Side-chain substitutions in a minibinder against a SnoaL-like protein

We start with a helical minibinder of 79 residues, lying against a SnoaL-like domain-containing protein from Actinomycetes. Every structure and binding effect here is computed, and none is measured.

The target sequence is: MTSQDDVALVLGAYEAWERGDIDAAVAPMHPDIVWIEPEEFPMRGERRGPAAVHEYLDASRKGWREMRSQRRASVVGDTVEIAHHLEGVLLDGTPNTVDVVDVFTVRDGQVVRMEAYCR

The starting design is: SPEEVVERLFELFEKAGEKVKENKISEKLEEAIDNALKKLEKVEDDVDKGIVDEDIKAQLFYLSMKYMYLSKKVRKALQ

The binder's third helix makes most of the contacts. Its F61 sits among target M43, Y56, A59 and S60, its Y62 and K66 reach the region of target L90 and D92, and its S64, Y67 and M68 meet the target loop around P42. The second helix leans against that same loop. Each trial alters the working design, meaning the best so far, and every substitution is in the binder.

Trial 1. We begin on the third helix with F61→H, M65→E and Y69→G. F61 occupies the site beside target M43 and Y56, M65 touches target L90, and Y69 touches target T94. The variant is predicted to bind far worse and cannot be placed reliably on the target. Lost nonpolar contact is a likely cause, and glycine may also loosen the helix.

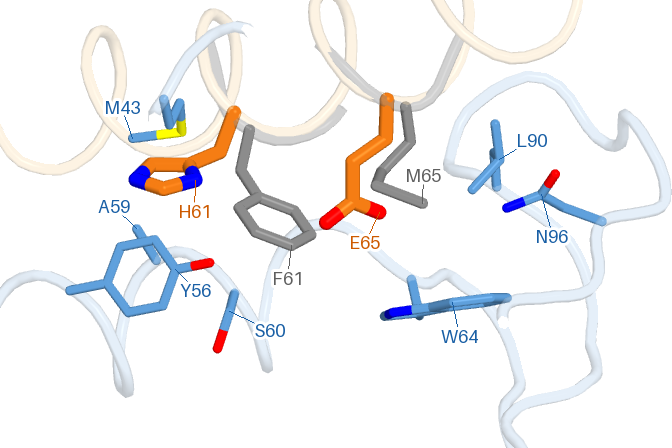
F61→H and M65→E are overlaid on the earlier pose near target M43, Y56 and L90, with old side chains gray, new ones orange and target residues blue. Each close-up shows one of several predicted models, with close polar atoms joined by dashes; the description keeps to bonds found in a majority of the models.

Trial 2. Next come E41→P, S64→F and K66→H. E41, on the second helix, forms a salt bridge with target R44, and S64 lies against target P42 and M43. K66 touches target L90, pairs with target D92 and hydrogen-bonds to target T94. Predicted binding is reduced. F64 adds contact with target F41, but P41 has no steady partner, H66 keeps only target L90, and the first helix replaces the second at the target loop. Losing both salt bridges, with a proline inside a helix, probably outweighs the gains.

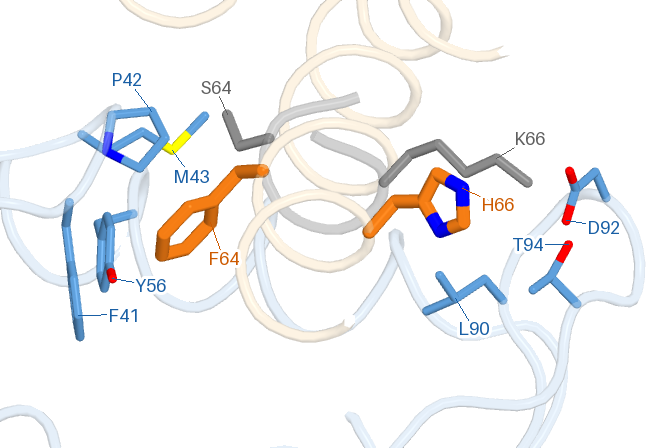
S64→F and K66→H appear with target F41, P42, M43, L90 and D92.

Trial 3. Now take K66→R and K72→V. K66 holds its polar links to target D92 and T94, while K72, farther along the third helix, has no steady contact. The calculation strongly disfavors the pair and finds no dependable bound arrangement. Arginine keeps the charge, so the shape of lysine may matter, although valine, a poor helix former, could also be responsible.

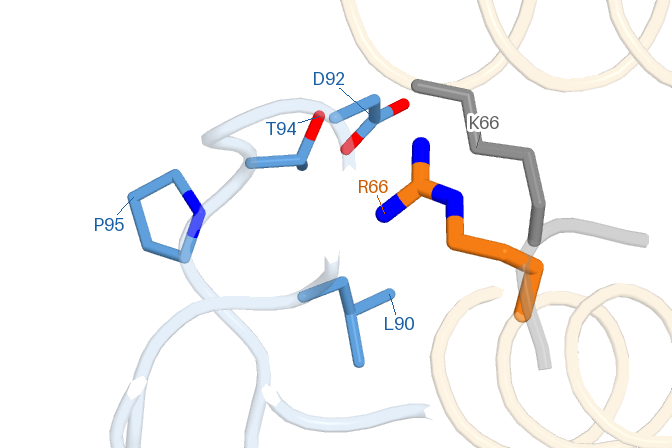
K66→R is shown beside target L90, D92, T94 and P95.

Trial 4. Here we have L40→I, F61→L and Y62→N. L40, on the second helix, touches target P42, and F61 sits by target Y56. Y62 lies along target L90, L91 and D92, hydrogen-bonding to the last. This set is computed to be highly unfavorable, and its position on the target is uncertain. Shrinking two neighboring aromatic residues plausibly removes too much of the central contact surface.

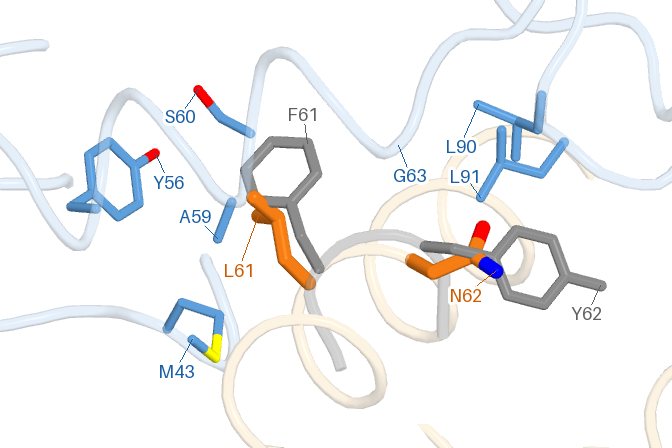
F61→L and Y62→N are drawn with target M43, Y56, L90 and L91.

Trial 5. E54→D shortens an acidic side chain on the third helix near the like-charged target D58, and Y62→H replaces the ring bonded to target D92. The result is inferior by the score, with no trustworthy pose. Histidine, smaller and more polar than tyrosine, may be a poorer partner for target L90 and L91.

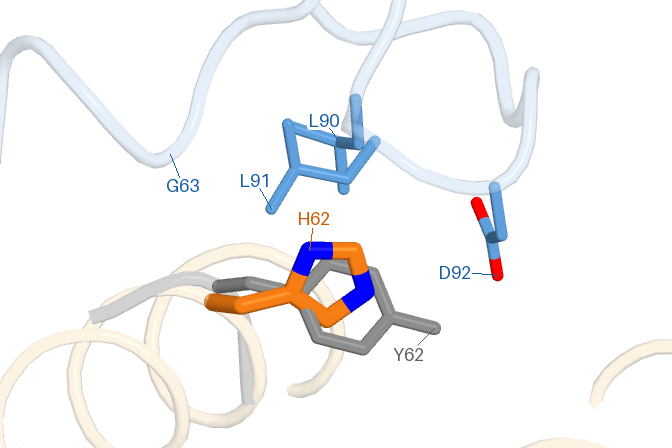
Y62→H is shown with target G63, L90, L91 and D92.

Trial 6. E54→D, near target D58, now comes with K57→R, whose lysine rests against target E55 and forms a salt bridge with it. Predicted binding is improved, and both substitutions enter the working design. R57 keeps the salt bridge, and D54 remains near target D58, so the contacts do not really explain the gain. It does suggest that histidine was the liability in trial 5.

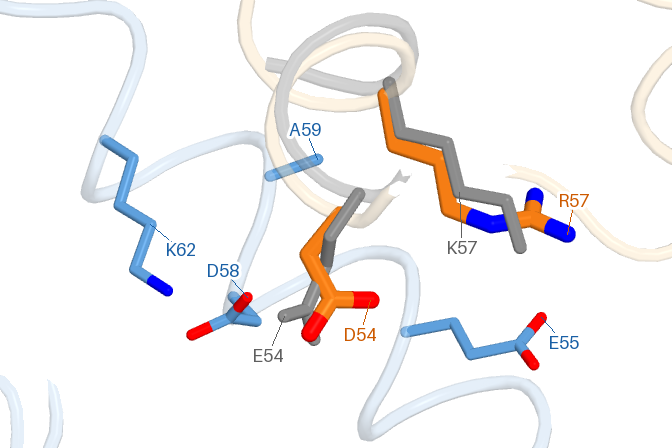
K57→R and E54→D appear with target E55, D58, A59 and K62.

Trial 7. We turn to the target loop with L40→K, E41→W and M68→T. L40 touches target P42, E41 pairs with target R44, and M68 covers target E40, F41 and P42. The variant is far inferior by the score, and no pose is convincing. A charge beside the proline, a forfeited salt bridge and a shorter side chain at 68 could each contribute.

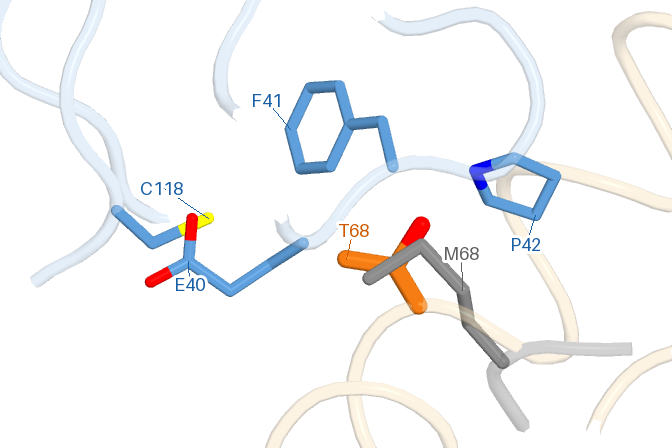
M68→T is drawn with target E40, F41, P42 and C118.

Trial 8. Consider K49→D, Y67→F and M68→L. K49, on the second helix, has no steady partner, while Y67 and M68 both meet target P42. Predicted binding is sharply reduced, leaving the binder without a reliable placement. The substitutions at 67 and 68 are conservative, so the loop may be sensitive to exact shape, but the charge reversal at 49 cannot be excluded.

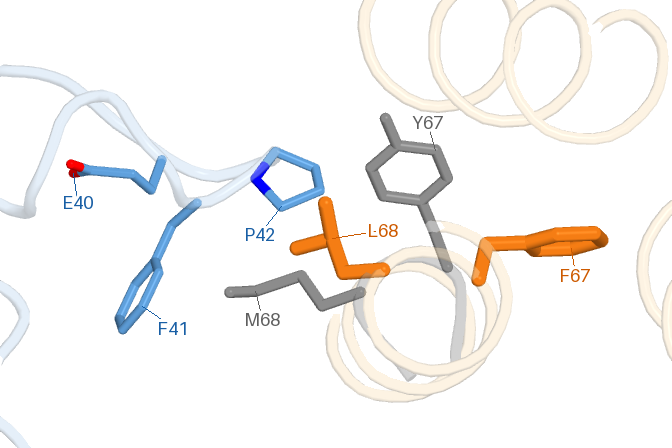
M68→L and Y67→F are overlaid on the earlier pose beside target E40, F41 and P42.

Trial 9. L60→I, F61→A and M68→I all fall on the third helix. L60 grazes target M43, F61 fills the site by target Y56, and M68 spans target E40 to P42. This design is predicted to bind worse. I60 has no lasting contact, A61 reaches only target A59, and I68 loses target E40. Binder M65 picks up target G63 and W64, apparently too little to make up for the missing ring.

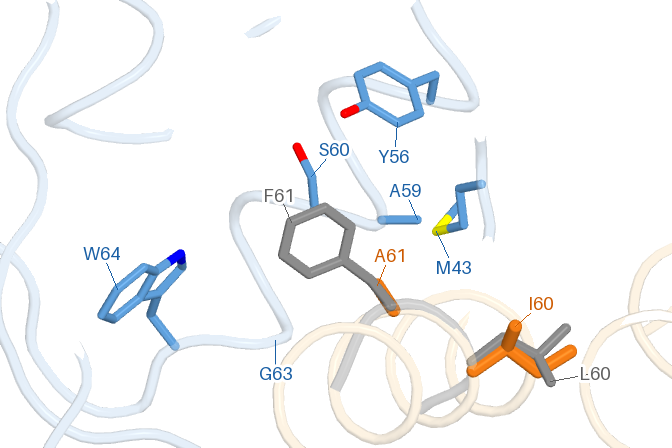
F61→A and L60→I appear with target M43, Y56, A59 and W64.

Trial 10. F61→Y adds a hydroxyl to the ring beside target Y56, and Y67→F removes one from the ring against target P42. The pair is computed to be very unfavorable, with no well-defined complex. Y67→F also appeared in trial 8, which casts suspicion on it, though tyrosine at 61 might fit poorly among these particular neighbors.

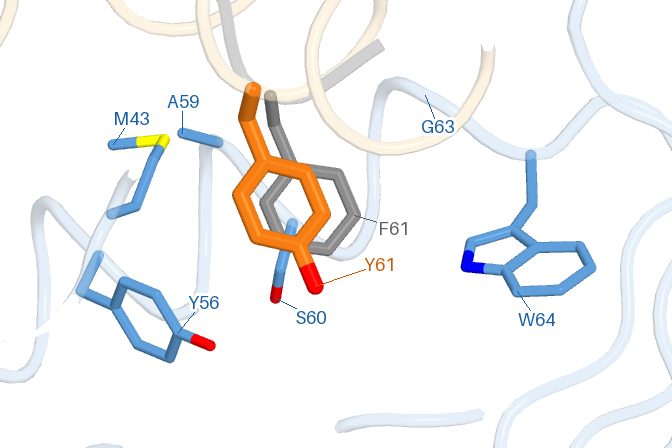
F61→Y is shown among target M43, Y56, A59, S60, G63 and W64.

Trial 11. The next set is L40→G, R57→A and L60→Y. L40 meets target P42, R57 pairs with target E55, and L60 just brushes target M43. The calculation heavily disfavors it. G40 and Y60 have no steady contacts, A57 only skims target A59, and binder S64 and Y69 lose target M43 and T94, respectively. The missing salt bridge and a flexible glycine in the second helix are likely contributors.

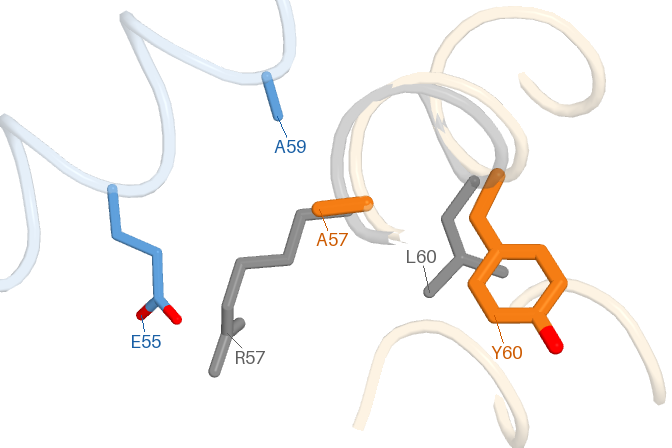
R57→A and L60→Y are drawn with target E55 and A59.

Trial 12. Y62→Q and K66→R alter two partners of target D92, the tyrosine that hydrogen-bonds to it and the lysine that pairs with its charge. The variant is predicted to bind much worse, and its pose is unresolved. As in trials 4 and 5, a more polar residue at 62 may suit the target's leucines poorly, and K66→R again comes under suspicion.

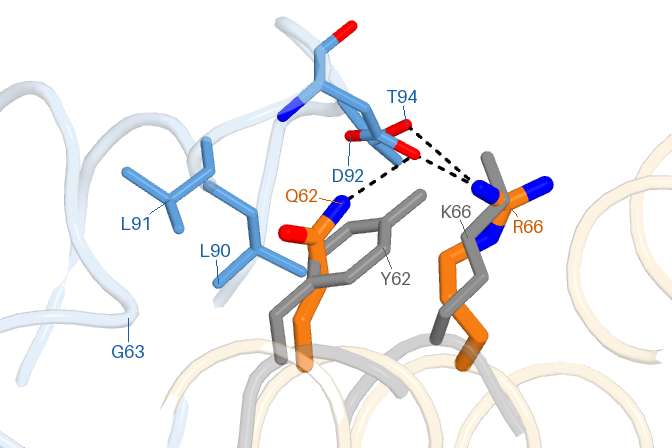
Y62→Q and K66→R appear with target L90, L91, D92 and T94.

Trial 13. Now we combine F61→Y, Y62→V and K72→R. F61 sits by target M43 and Y56, Y62 covers target L90 to D92, and K72 has no steady contact. The combination is computed to be favorable and becomes the working design. Y61 reaches target G63 and W64, hydrogen-bonding to the latter. V62 keeps the old neighbors without the hydrogen bond and adds target G63, while R72 lightly touches target C118. Elsewhere, binder E44 replaces E41 at target R44. Since Y61 was also present in trial 10, context matters: perhaps valine gives it room, or perhaps keeping Y67 is what counts.

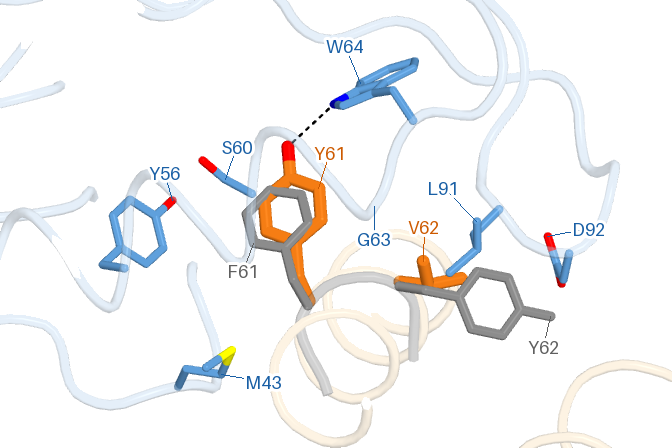
F61→Y and Y62→V are shown with target Y56, G63, W64, L91 and D92.

Trial 14. I56→V and A58→T lie early in the third helix, where I56 has no steady target contact and A58 touches target K62. The calculation favors the pair, and we carry both forward. Their own contacts stay the same, but binder E41 regains its salt bridge as E44 leaves target R44, Y61 adds target A59, and the M65 backbone hydrogen-bonds to target N96. Binder D48 also parts from the like-charged target E55. A small resettling of the interface may explain the gain.

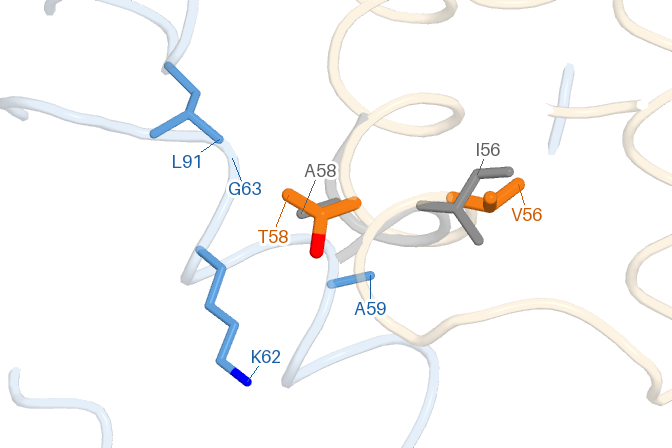
A58→T and I56→V are drawn with target A59, K62, G63 and L91.

Trial 15. Here the substitutions are E44→G, Y61→R and K66→R. E44, on the second helix, touches target M43, Y61 hydrogen-bonds to target W64, and K66 pairs with target D92. Predicted binding is greatly reduced, and no credible pose emerges. Putting a charge in the largely nonpolar site around binder position 61 is probably costly, though the other substitutions may share the blame.

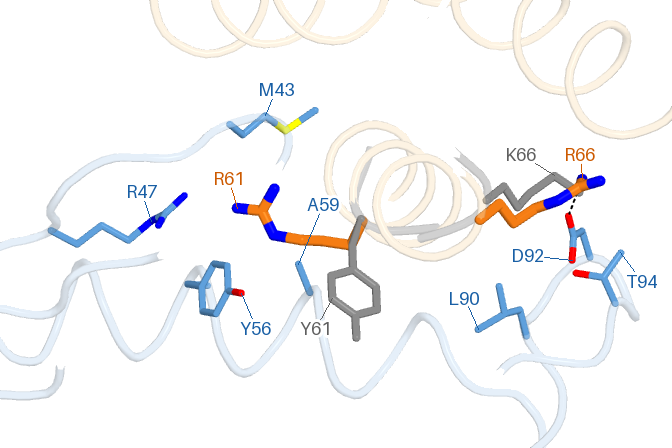
Y61→R and K66→R appear with target M43, Y56, L90 and D92.

Trial 16. E11→D, K39→R and S71→A change one residue on each helix, none in steady contact with the target. The variant is superior by the score and becomes the working design. D11 and A71 still lack steady partners, but R39 forms a salt bridge with target D92, which binder F10 leaves. Binder V5 and R8 now meet the target loop as L37 and L40 withdraw. The new bridge may stabilize this shifted pose, and alanine may steady its helix, but we cannot separate their effects.

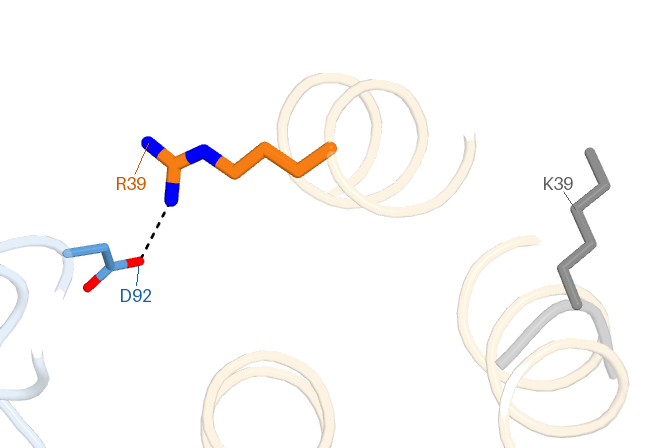
K39→R is shown beside target D92, with the earlier binder overlaid on the new pose.

The best design overall comes from trial 16 and carries E11→D, K39→R, E54→D, I56→V, K57→R, A58→T, F61→Y, Y62→V, S71→A and K72→R. It is predicted to bind far better than the start, and its interface is modelled with confidence.

Its sequence is: SPEEVVERLFDLFEKAGEKVKENKISEKLEEAIDNALKRLEKVEDDVDKGIVDDDVRTQLYVLSMKYMYLARKVRKALQ

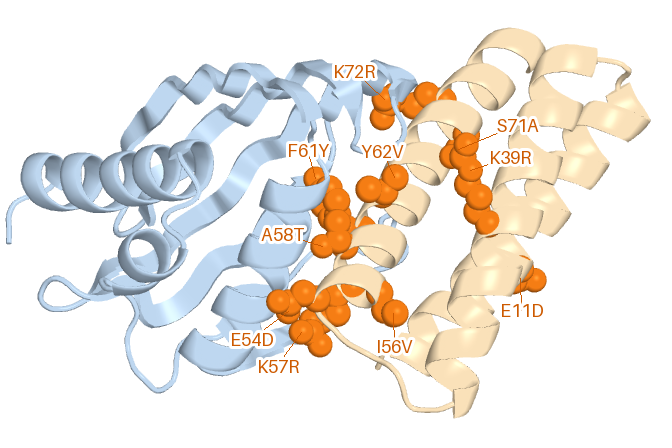
The whole final complex shows the target in pale blue and the binder in pale orange, with side chains that differ from the start as orange spheres.

So what does this target want? Because the substitutions came in groups, our conclusions about single positions are inferences. The predictions favor a large aromatic residue at binder position 61, among target M43, Y56 and W64, with tyrosine doing best alongside a compact, nonpolar V62 against target L90. They favor keeping binder S64, M65, Y67 and M68, a small residue and three bulky, largely nonpolar ones, around target F41 and P42. In the final pose, binder V5, R8, L9 and L12 also cover that loop.

Around this center, the predictions favor positive charges facing target acids: binder R57 at target E55, and binder K66 and R39 at target D92. They disfavor the combinations that put a smaller or charged residue at 61, asparagine, histidine or glutamine at 62, arginine or histidine at 66, phenylalanine at 67, a branched residue at 68, or glycine or proline within the helices.